# An antibody Fv against a bacterial Mor domain protein

The surface this binder covers is mostly helical. One stretch of the target offers a phenylalanine and a tyrosine among lysine and asparagine side chains, and the C-terminal stretch adds more lysines and ends in a leucine. The target is a bacterial Mor transcription activator domain-containing protein, possibly just one domain of it. All structures and binding outcomes here are computational estimates, and none has been measured.

Target sequence: MGYKQANKIFPVDLLNEIQNYVDGQYVYIPRKDGNQKMWGEVNRSKEIISKRNIEIFKKYNNGISVKELASMYYLSPKTIYKVIKKIKSSL

Starting heavy-chain and light-chain variable domains: VH: QVQLVQSGAEVKKPGSSVKVSCKASGGSIYKKVISWVRQAPGQGLEWMGGIIPFVGEINYAQKFQGRVTITADESTSTAYMELSSLRSEDTAVYYCARLFYYDTDDPDGWPFAIDIWGQGTTVTVSS VL: QSALTQPASVSASPGQSITISCTGTSSDVGRLAGVSWYQQHPGKAPKLLIFDVSKRASGVSHRFSGSKSGNTASLTISGLQAEDEADYYCASDLNVIIRVFGTGTKVTVL

Co-folded model of the target and the binder:
């Protein structure tokens, strides 16, 4: 098993939130268990993703392209479109 | 079924401020786009600004930047528009309006239109 | 801000058809994405007629139709009736929040 760089794996907002707990260290990320996540862990992850998605939407609404957003957040353009459409359709 | 009910008419002196309320009955404004549009006597519709309370995003028309403040209160389902440093040319009917999402074939489009208008609030600014 | 340009007034006799134009620039108001049309009778709030260029709002007569070609959208009222005497506004979007209204057209039924 080799190291993986966090900035190549995580969106920038998620990495920032992780750095509030650990910074400049190696961490083990355990395998995902289906329904056995701690309530607090699940809620933190959902909250971070919701904040990221709102930021993406605000930037898009203010003229930042899907291609640029995909680069900024380390997500596919398809994922960026899905995020934007989901927020638009909830309005 | 959803209605936007605005506060009553106001008479103001130049240099003062006015704050108009817009309450949604039969629904919530939290996950909605709310616009403020005014119409001076004998004139056309003029967009002033808008808010998406859920997203926390606000845009103002450049003409009103620095004089207008748009807010929303989720607990009361009420949006507010405050206009400061009033002048005689601010005499107008002020509308709040709700936008709705419609599905479209254009993936890059902005598929929103106004489906509900408040009844309007007449603001008269006189010396 | 930029406005969409409409004729100031249009008039016709009952039973005739009229068309109201709404012209934007490609640099300011884009290609008229998501054009909507609003009817306003004197002393009343506006009412949605048409959205997404050509779709009628609920309860709107089939006498109202919308179209777009290039930088110009059009509202057509066929079989003109006395109650159609009103002001008509087009609108378009720059984002989810920002609306751009046309200059407005007064329709007179002769």
């Amino acid at each position: 098993m080799g190291y993986k760089q966090a900035n190549k794996i995580f969106p920038v907002d998620l990495l920032n939130e992780i750095q509030n707990y650990v910074d400049g260290q190696y961490v083990y990320i355990p395998r995902k268990d289906g329904n056995q996540k701690m309530w607090g862990e699940v809620n933190r992850s959902k909250e971070i993703i919701s904040k990221r998605n709102i930021e993406i939407f605000k930037k898009y609404n203010n003229g930042i392209s899907v291609k640029e957003l995909a680069s900024m957040y380390y997500l596919s353009p398809k994922t960026i479109y899905k995020v934007i459409k989901k927020i638009k359709s909830s309005l | 079924q959803v209605q936007l009910v605005q506060s009553g008419a106001e008479v103001k002196k130049p240099g003062s401020s006015v704050k108009v309320s817009c309450k949604a009955s039969g629904g919530s404004i939290y996950k909605k786009v709310i616009s403020w549009v005014r119409q001076a006597p004998g004139q056309g519709l003029e967009w002033m600004g808008g808010i998406i309370p859920f997203v926390g995003e606000i845009n103002y028309a450049q003409k009103f930047q620095g004089r207008v403040t748009i807010t929303a209160d989720e607990s009361t389902s009420t949006a507010y528009m405050e206009l400061s440093s009033l002048r005689s040319e601010d005499t107008a009917v002020y509308y709040c309006a709700r936008l709705f999402y419609y599905d479209t074939d254009d993936p890059d489009g902005w598929p929103f239109a106004i489906d509900i208008w408040g009844q309007g609030t007449t603001v008269t600014v006189s010396s | 801000q930029s406005a969409l340009t409409q004729p100031a007034s249009v008039s016709a006799s009952p039973g005739q058809s009229i068309t109201i134009s709404c012209t934007g620039t490609s640099s300011d108001v884009g290609r008229l994405a998501g054009v909507s049309w609003y009817q306003q009778h004197p002393g009343k709030a506006p009412k949605l007629l048409i959205f997404d260029v050509s779709k009628r709002a609920s309860g709107v007569s089939h006498r109202f139709s919308g179209s777009k070609s290039g930088n110009t959208a059009s509202l057509t009222i066929s079989g003109l009736q006395a109650e159609d005497e009103a002001d008509y506004y087009c609108a378009s979007d720059l984002n989810v929040i920002i609306r751009v209204f046309g200059t407005g057209t007064k329709v007179t039924v002769l």

Numbering runs sequentially along each chain and follows no antibody scheme. Each round modifies the best design so far, initially the starting design, and is compared with it.

Round 1. The swaps are heavy-chain N59G and F112Y. Asn59, in CDR-H2, only grazes target Asn61 and Asn62, while Phe112, in CDR-H3, rests against target Lys88 and Leu91. The computed result for the pair is weaker binding, so neither is kept. The variant has no reliable bound model from which to read contacts. Tyrosine may bring a hydroxyl into a nonpolar contact, and glycine may loosen CDR-H2, but the two effects cannot be separated.

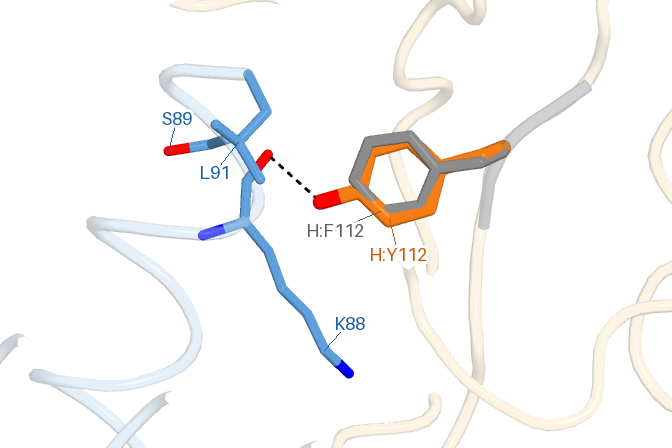
Heavy-chain F112Y near target Lys88, Ser89 and Leu91, with the old side chain gray, the new one orange and target residues blue. Throughout, dashed lines are the polar contacts of just the one model drawn; the text goes by what most predictions agree on, which may be fewer bonds.

Round 2. Light-chain N95G changes a CDR-L3 asparagine that lies against target Asn61 and hydrogen-bonds to its backbone. For binding, the swap is predicted to be highly detrimental, and it is dropped. No dependable pose emerges. Because this swap stands alone, the loss can be assigned to it: glycine probably gives up both the hydrogen bond and the close fit, and may make the loop more flexible.

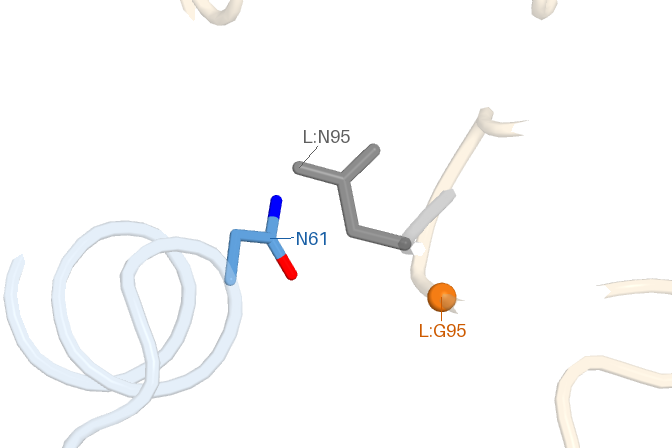
Light-chain N95G beside target Asn61.

Round 3. Heavy-chain V55T comes with heavy-chain Y101V. Val55 sits against target Phe57 and Lys58, with a hydrogen bond from its own backbone to Lys58. Tyr101, in CDR-H3, leans on target Lys88 and Ser89. The variant's predicted affinity is much lower than that of the best design so far, and both swaps are discarded. Its placement is uncertain. Threonine may be too polar beside Phe57, and valine lacks the reach and hydrogen-bonding group of tyrosine; either could be responsible.

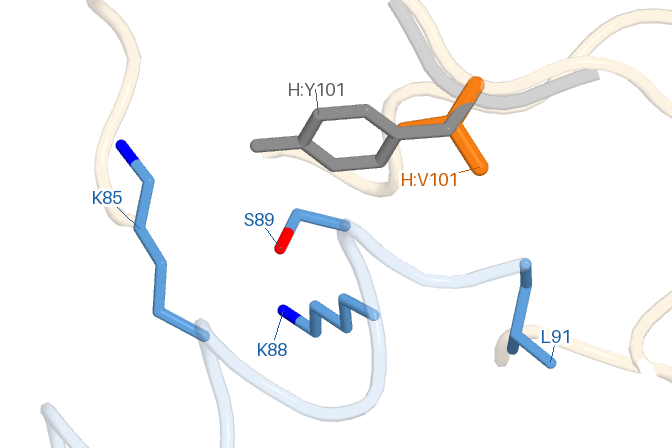
Heavy-chain Y101V, laid onto the earlier design's pose, with target Lys85, Lys88, Ser89 and Leu91.

Round 4. Heavy-chain N59Q and Y101A alter the asparagine at the edge of target Asn61 and Asn62 and the tyrosine against target Lys88 and Ser89. Modelled binding after these swaps is weaker, and the starting design stays. There is no trustworthy complex to inspect. Glutamine holds its amide one carbon farther out, and alanine leaves little to meet the target, but which change matters is unknown.

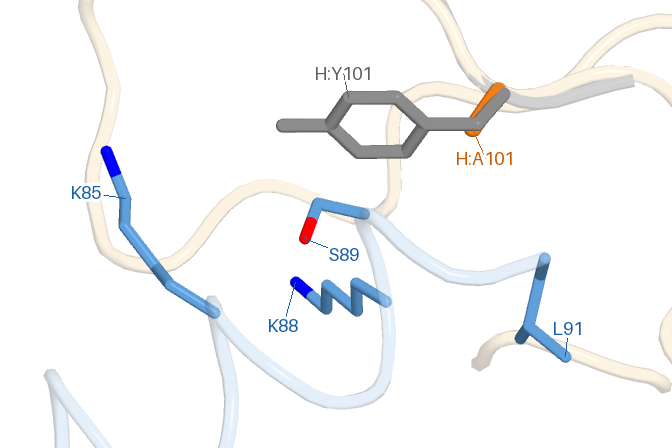
Heavy-chain Y101A near target Lys85, Lys88, Ser89 and Leu91.

Round 5. This round pairs heavy-chain I52M with heavy-chain D108G. Ile52, in CDR-H2, touches both Phe57 and Leu91 of the target, and Asp108, in CDR-H3, hydrogen-bonds to target Tyr81. With these swaps in place, the model suggests the binder plausibly binds worse, so they are set aside. The bound arrangement is unresolved. Glycine removes the carboxylate available to Tyr81, and flexible methionine may fill the nonpolar site less neatly than branched isoleucine.

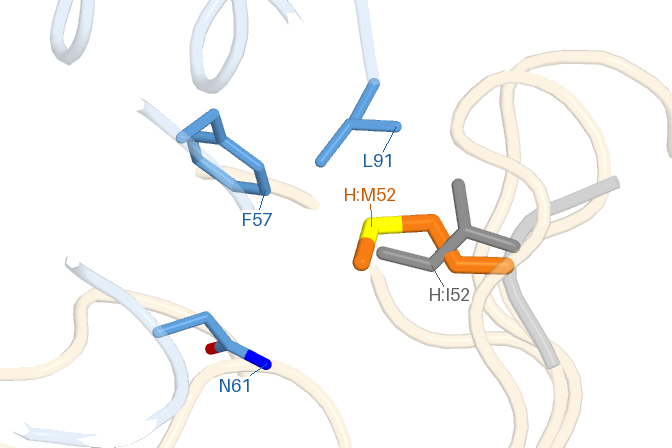
Heavy-chain I52M with target Phe57, Asn61 and Leu91.

Round 6. The swaps are heavy-chain F54D and Y101I. Phe54, in CDR-H2, just brushes target Ser90, and Tyr101 lies along target Lys88 and Ser89. If both are made, the binder is expected to bind far worse, and neither goes forward. No convincing pose is found. Aspartate may put a charge too close to nonpolar surface, while isoleucine offers no polar group at 101. Both explanations are tentative.

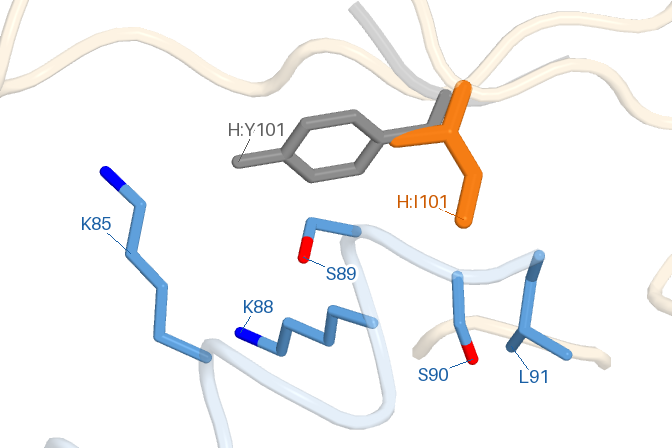
Heavy-chain Y101I, laid onto the earlier design's pose, with target Lys85, Lys88, Ser89, Ser90 and Leu91.

Round 7. Heavy-chain I52V shortens the side chain that meets target Phe57 and Leu91, and heavy-chain Y101M replaces the ring against target Lys88 and Ser89. The calculation gives much weaker binding, leaving the starting design in place. New contacts cannot be assigned with confidence. Valine may fall short of spanning the two hydrophobic partners, although the methionine could equally account for the loss.

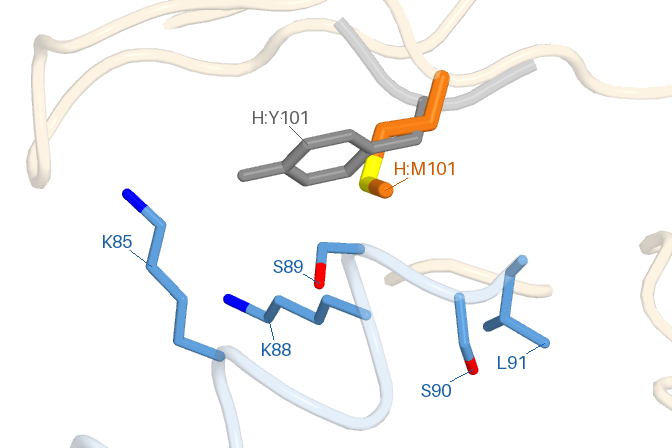
Heavy-chain Y101M, laid onto the earlier design's pose, with target Lys85, Lys88, Ser89, Ser90 and Leu91.

Round 8. Heavy-chain W110F changes a CDR-H3 tryptophan that contacts target Tyr60 and Lys88. For binding, this swap is predicted to be beneficial, and the variant becomes the best design so far. Phe110 stays against Tyr60 but no longer presses on Lys88. The shorter reach does not itself explain the gain; perhaps a smaller side chain lets the loop settle more comfortably.

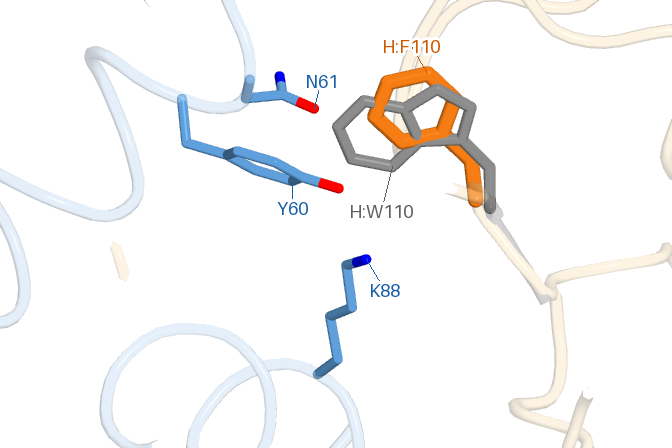
Heavy-chain W110F near target Tyr60, Asn61 and Lys88.

Round 9. Heavy-chain D108E is combined with light-chain I97T. Asp108 hydrogen-bonds to target Tyr81 and, in the current model, through its backbone to target Tyr60. Ile97, in CDR-L3, is only marginally in contact with target Asn61. Predicted affinity is higher than for the best design so far, and both swaps are kept. Glu108 preserves the hydrogen bonds and also lies against Tyr81, while Thr97 remains at the fringe of Asn61. Elsewhere on the heavy chain, Val33 reaches target Leu91, the Gly56 backbone bonds to target Lys58, and Glu57 gains a hydrogen bond to target Asn61 as Asn59 loses one. Glutamate's extra methylene plausibly helps, but the credit belongs to the pair.

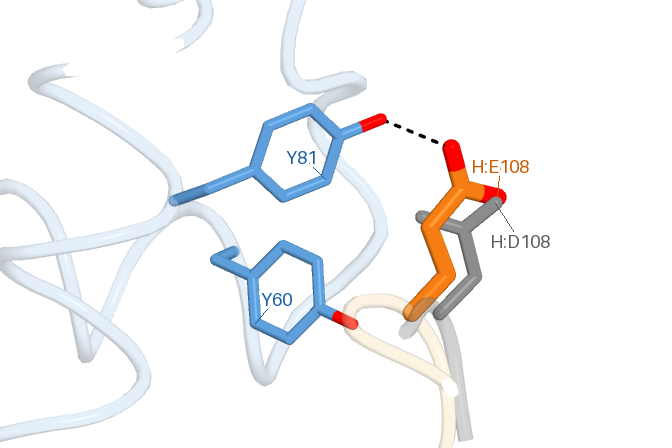
Heavy-chain D108E with target Tyr60 and Tyr81.

Round 10. The swaps are heavy-chain Y101S and F112W. Both old rings touch target Lys88, with Tyr101 also meeting target Ser89 and Phe112 target Leu91. Computed binding after the swaps is far weaker, so the round 9 design stands. The model cannot place the variant reliably. Serine may be too short to engage the target, and tryptophan may crowd the site. As in round 1, enlarging Phe112 accompanies a loss without being tested alone.

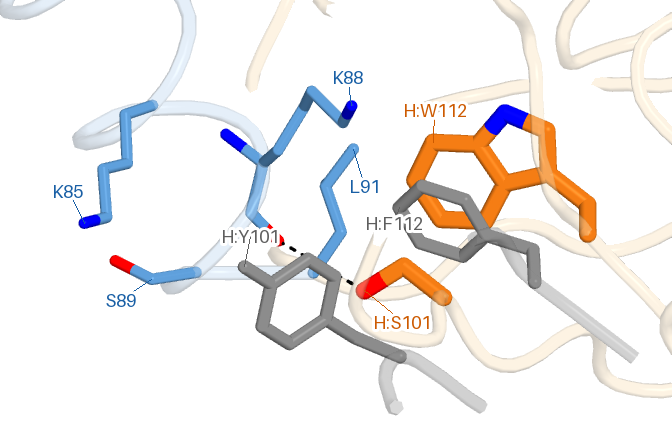
Heavy-chain Y101S and F112W near target Lys85, Lys88, Ser89 and Leu91.

Round 11. Heavy-chain Y101N joins light-chain D93N. Tyr101 rests on target Lys88 and Ser89, whereas Asp93, in CDR-L3, has no consistent contact with the target. With these in place, the binder plausibly binds better according to the model, and both are carried forward. Asn101 hydrogen-bonds to the backbone of target Lys88, and Asn93 still makes no stable contact. Heavy-chain Phe54 now meets target Leu91, heavy-chain Glu57 lies against target Lys58, and light-chain Thr97 hydrogen-bonds to target Asn61. In exchange, heavy-chain Val33 leaves Leu91, heavy-chain Phe112 leaves Lys88, and the salt bridge from heavy-chain Asp103 to target Lys85 disappears. An amide may have the length and polarity to reach the target backbone that valine, alanine, isoleucine, methionine and serine lack. Each of these came with another swap, however, and D93N could act indirectly on its loop.

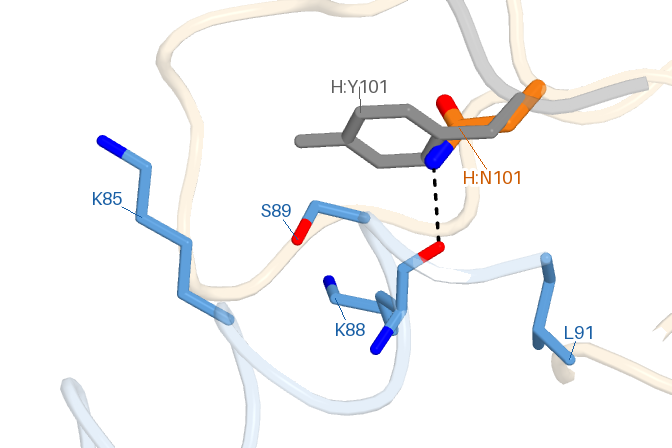
Heavy-chain Y101N with target Lys85, Lys88, Ser89 and Leu91.

Round 12. Heavy-chain F54V and F110L replace the rings touching target Leu91 and Tyr60, respectively. If both swaps are made, the binder is expected to bind better, and this becomes the best design so far. Val54 only skims target Ile49, Ile54 and Leu91, and Leu110 has no persistent target contact. Heavy-chain Val33 returns to Leu91, while the backbone of heavy-chain Glu108 loses its bond to Tyr60. These contacts do not readily explain the gain. Less bulk may ease the fit, in keeping with round 8, and valine keeps position 54 nonpolar, unlike the aspartate of round 6.

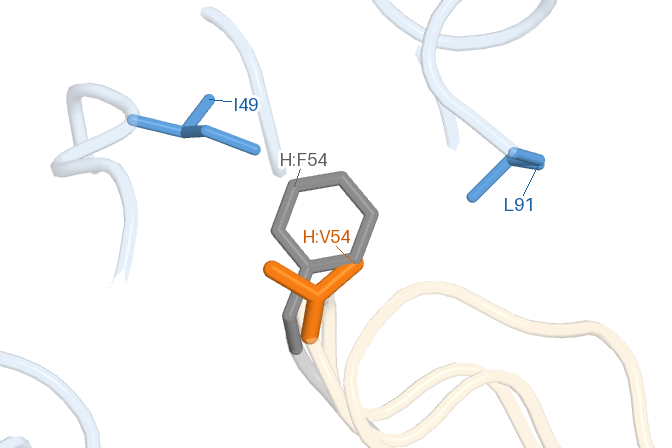
Heavy-chain F54V near target Ile49 and Leu91, with the old binder laid onto the new pose.

Round 13. Heavy-chain I52F puts an aromatic ring in place of the isoleucine that touches target Phe57 and Leu91. The computed outcome is much weaker binding, and the swap is rejected. No credible complex results. This single change shows that hydrophobicity alone does not satisfy the position in the model. Together with the paired methionine and valine results, it suggests a site sensitive to shape as well as size.

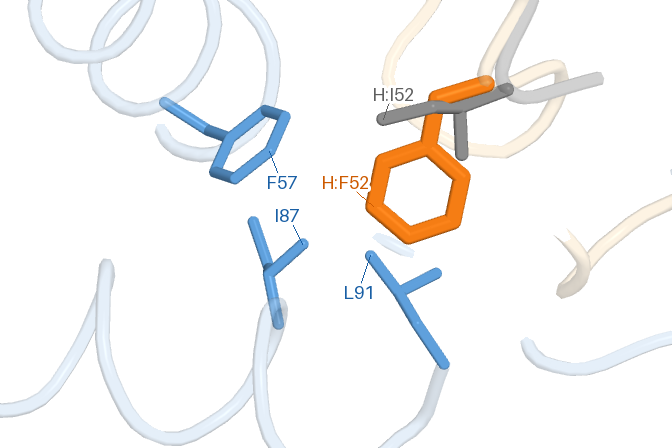
Heavy-chain I52F, laid onto the earlier design's pose, with target Phe57, Ile87 and Leu91.

Round 14. The swaps are heavy-chain Y30D and P107Y. Tyr30, in CDR-H1, lies against target Val42, and Pro107, in CDR-H3, makes only glancing contact with target Lys88. For binding, the pair is predicted to be very detrimental and is not retained. The pose is too uncertain to interpret. Aspartate is a poor partner for valine, and removing proline may relax the shape of CDR-H3, so either could contribute.

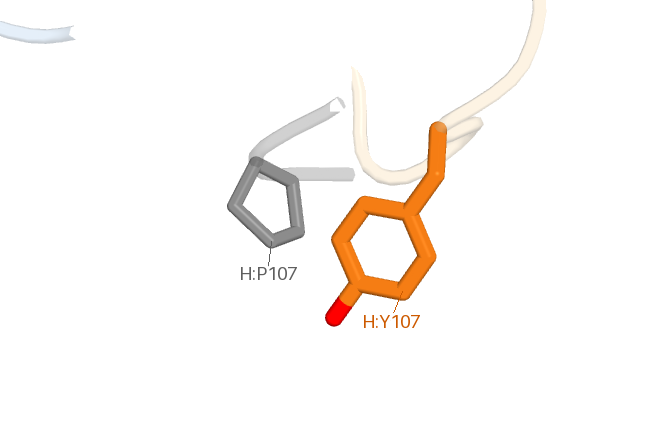
Heavy-chain P107Y, laid onto the earlier design's pose, with no target residue close enough to be drawn.

Round 15. Heavy-chain G109W accompanies light-chain T97L. The Gly109 backbone hydrogen-bonds to target Lys88, and Thr97 hydrogen-bonds to target Asn61. The variant's modelled affinity is far below that of the best design so far, which remains the round 12 design. Its contacts cannot be established. Tryptophan may disturb a backbone turn that suits glycine. Leucine loses the threonine hydroxyl, though the starting design accommodates nonpolar isoleucine there.

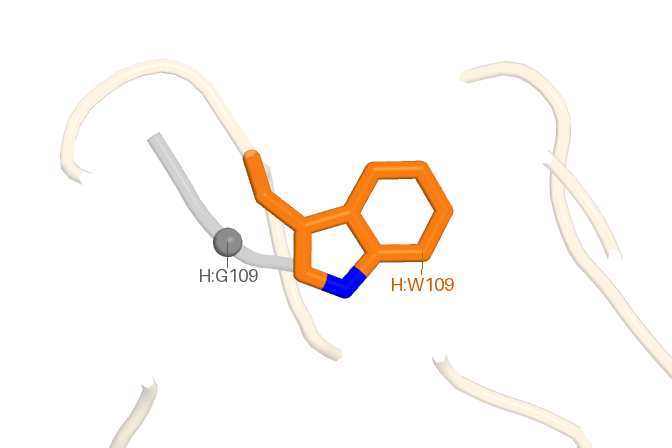
Heavy-chain G109W, with no target residue close enough to be drawn.

Round 16. Heavy-chain K31R is paired with light-chain V96P. Lys31, in CDR-H1, lightly touches target Glu47, Ser90 and Leu91. Val96, in CDR-L3, nestles against target Phe57, Asn61 and Lys88 and hydrogen-bonds through its backbone to Asn61. Predicted binding after the swaps is much weaker, and both are dropped. Again there is no reliable bound model. Proline lacks a backbone NH and restricts the loop, making it the likelier cause, but arginine is not cleared.

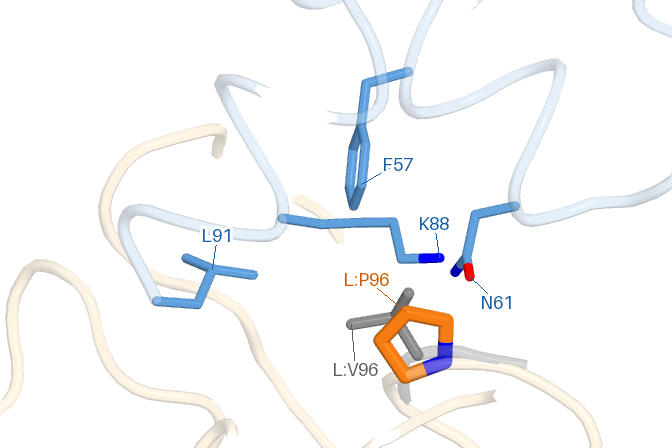
Light-chain V96P, laid onto the earlier design's pose, with target Phe57, Asn61, Lys88 and Leu91.

The overall best is the round 12 design, which has a confidently modelled interface and is predicted to bind far better than the start. It carries heavy-chain F54V, Y101N, D108E and W110L (by way of phenylalanine), and light-chain D93N and I97T.

Final sequences: VH: QVQLVQSGAEVKKPGSSVKVSCKASGGSIYKKVISWVRQAPGQGLEWMGGIIPVVGEINYAQKFQGRVTITADESTSTAYMELSSLRSEDTAVYYCARLFNYDTDDPEGLPFAIDIWGQGTTVTVSS VL: QSALTQPASVSASPGQSITISCTGTSSDVGRLAGVSWYQQHPGKAPKLLIFDVSKRASGVSHRFSGSKSGNTASLTISGLQAEDEADYYCASNLNVTIRVFGTGTKVTVL

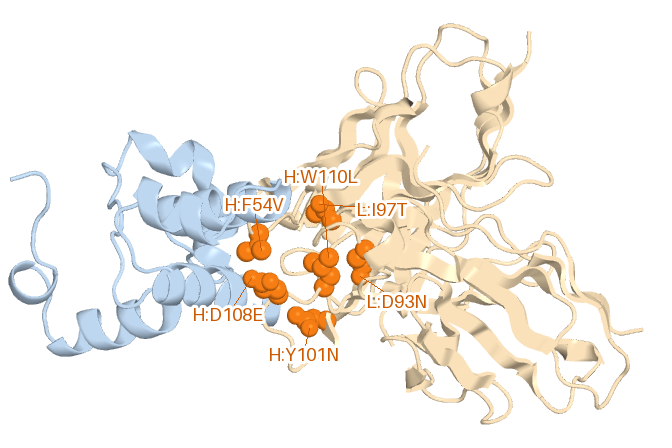
The whole final complex, with the target pale blue, the binder pale orange and the side chains that differ from the start as orange spheres.

For this target, the predictions favor well-fitted nonpolar side chains around its Phe57 and Leu91. Heavy-chain Ile52 touches both. Heavy-chain Val55 and light-chain Val96 add cover at Phe57, and heavy-chain Val33 and Phe112 at Leu91. Farther along, heavy-chain Tyr30 covers target Val42.

Around that patch, they favor hydrogen-bonding partners. Target Asn61 is met by light-chain Asn95, Thr97 and the Val96 backbone, and by heavy-chain Glu57, which shares target Asn62 with heavy-chain Asn59. Target Lys88 pairs with heavy-chain Asn101 and the Gly109 backbone, and target Lys58 with the heavy-chain Gly56 backbone. Target Tyr81 appears to suit the long acidic side chain of heavy-chain Glu108. At heavy-chain 54 and 110, smaller nonpolar side chains are favored even though they contact the target less.

The clearest things to avoid, each tested alone, are glycine at light-chain 95 and phenylalanine at heavy-chain 52. Paired swaps give weaker grounds to avoid extra bulk at heavy-chain 107, 109 and 112, aspartate at heavy-chain 30 and 54, very short or aliphatic side chains at heavy-chain 101, and proline at light-chain 96.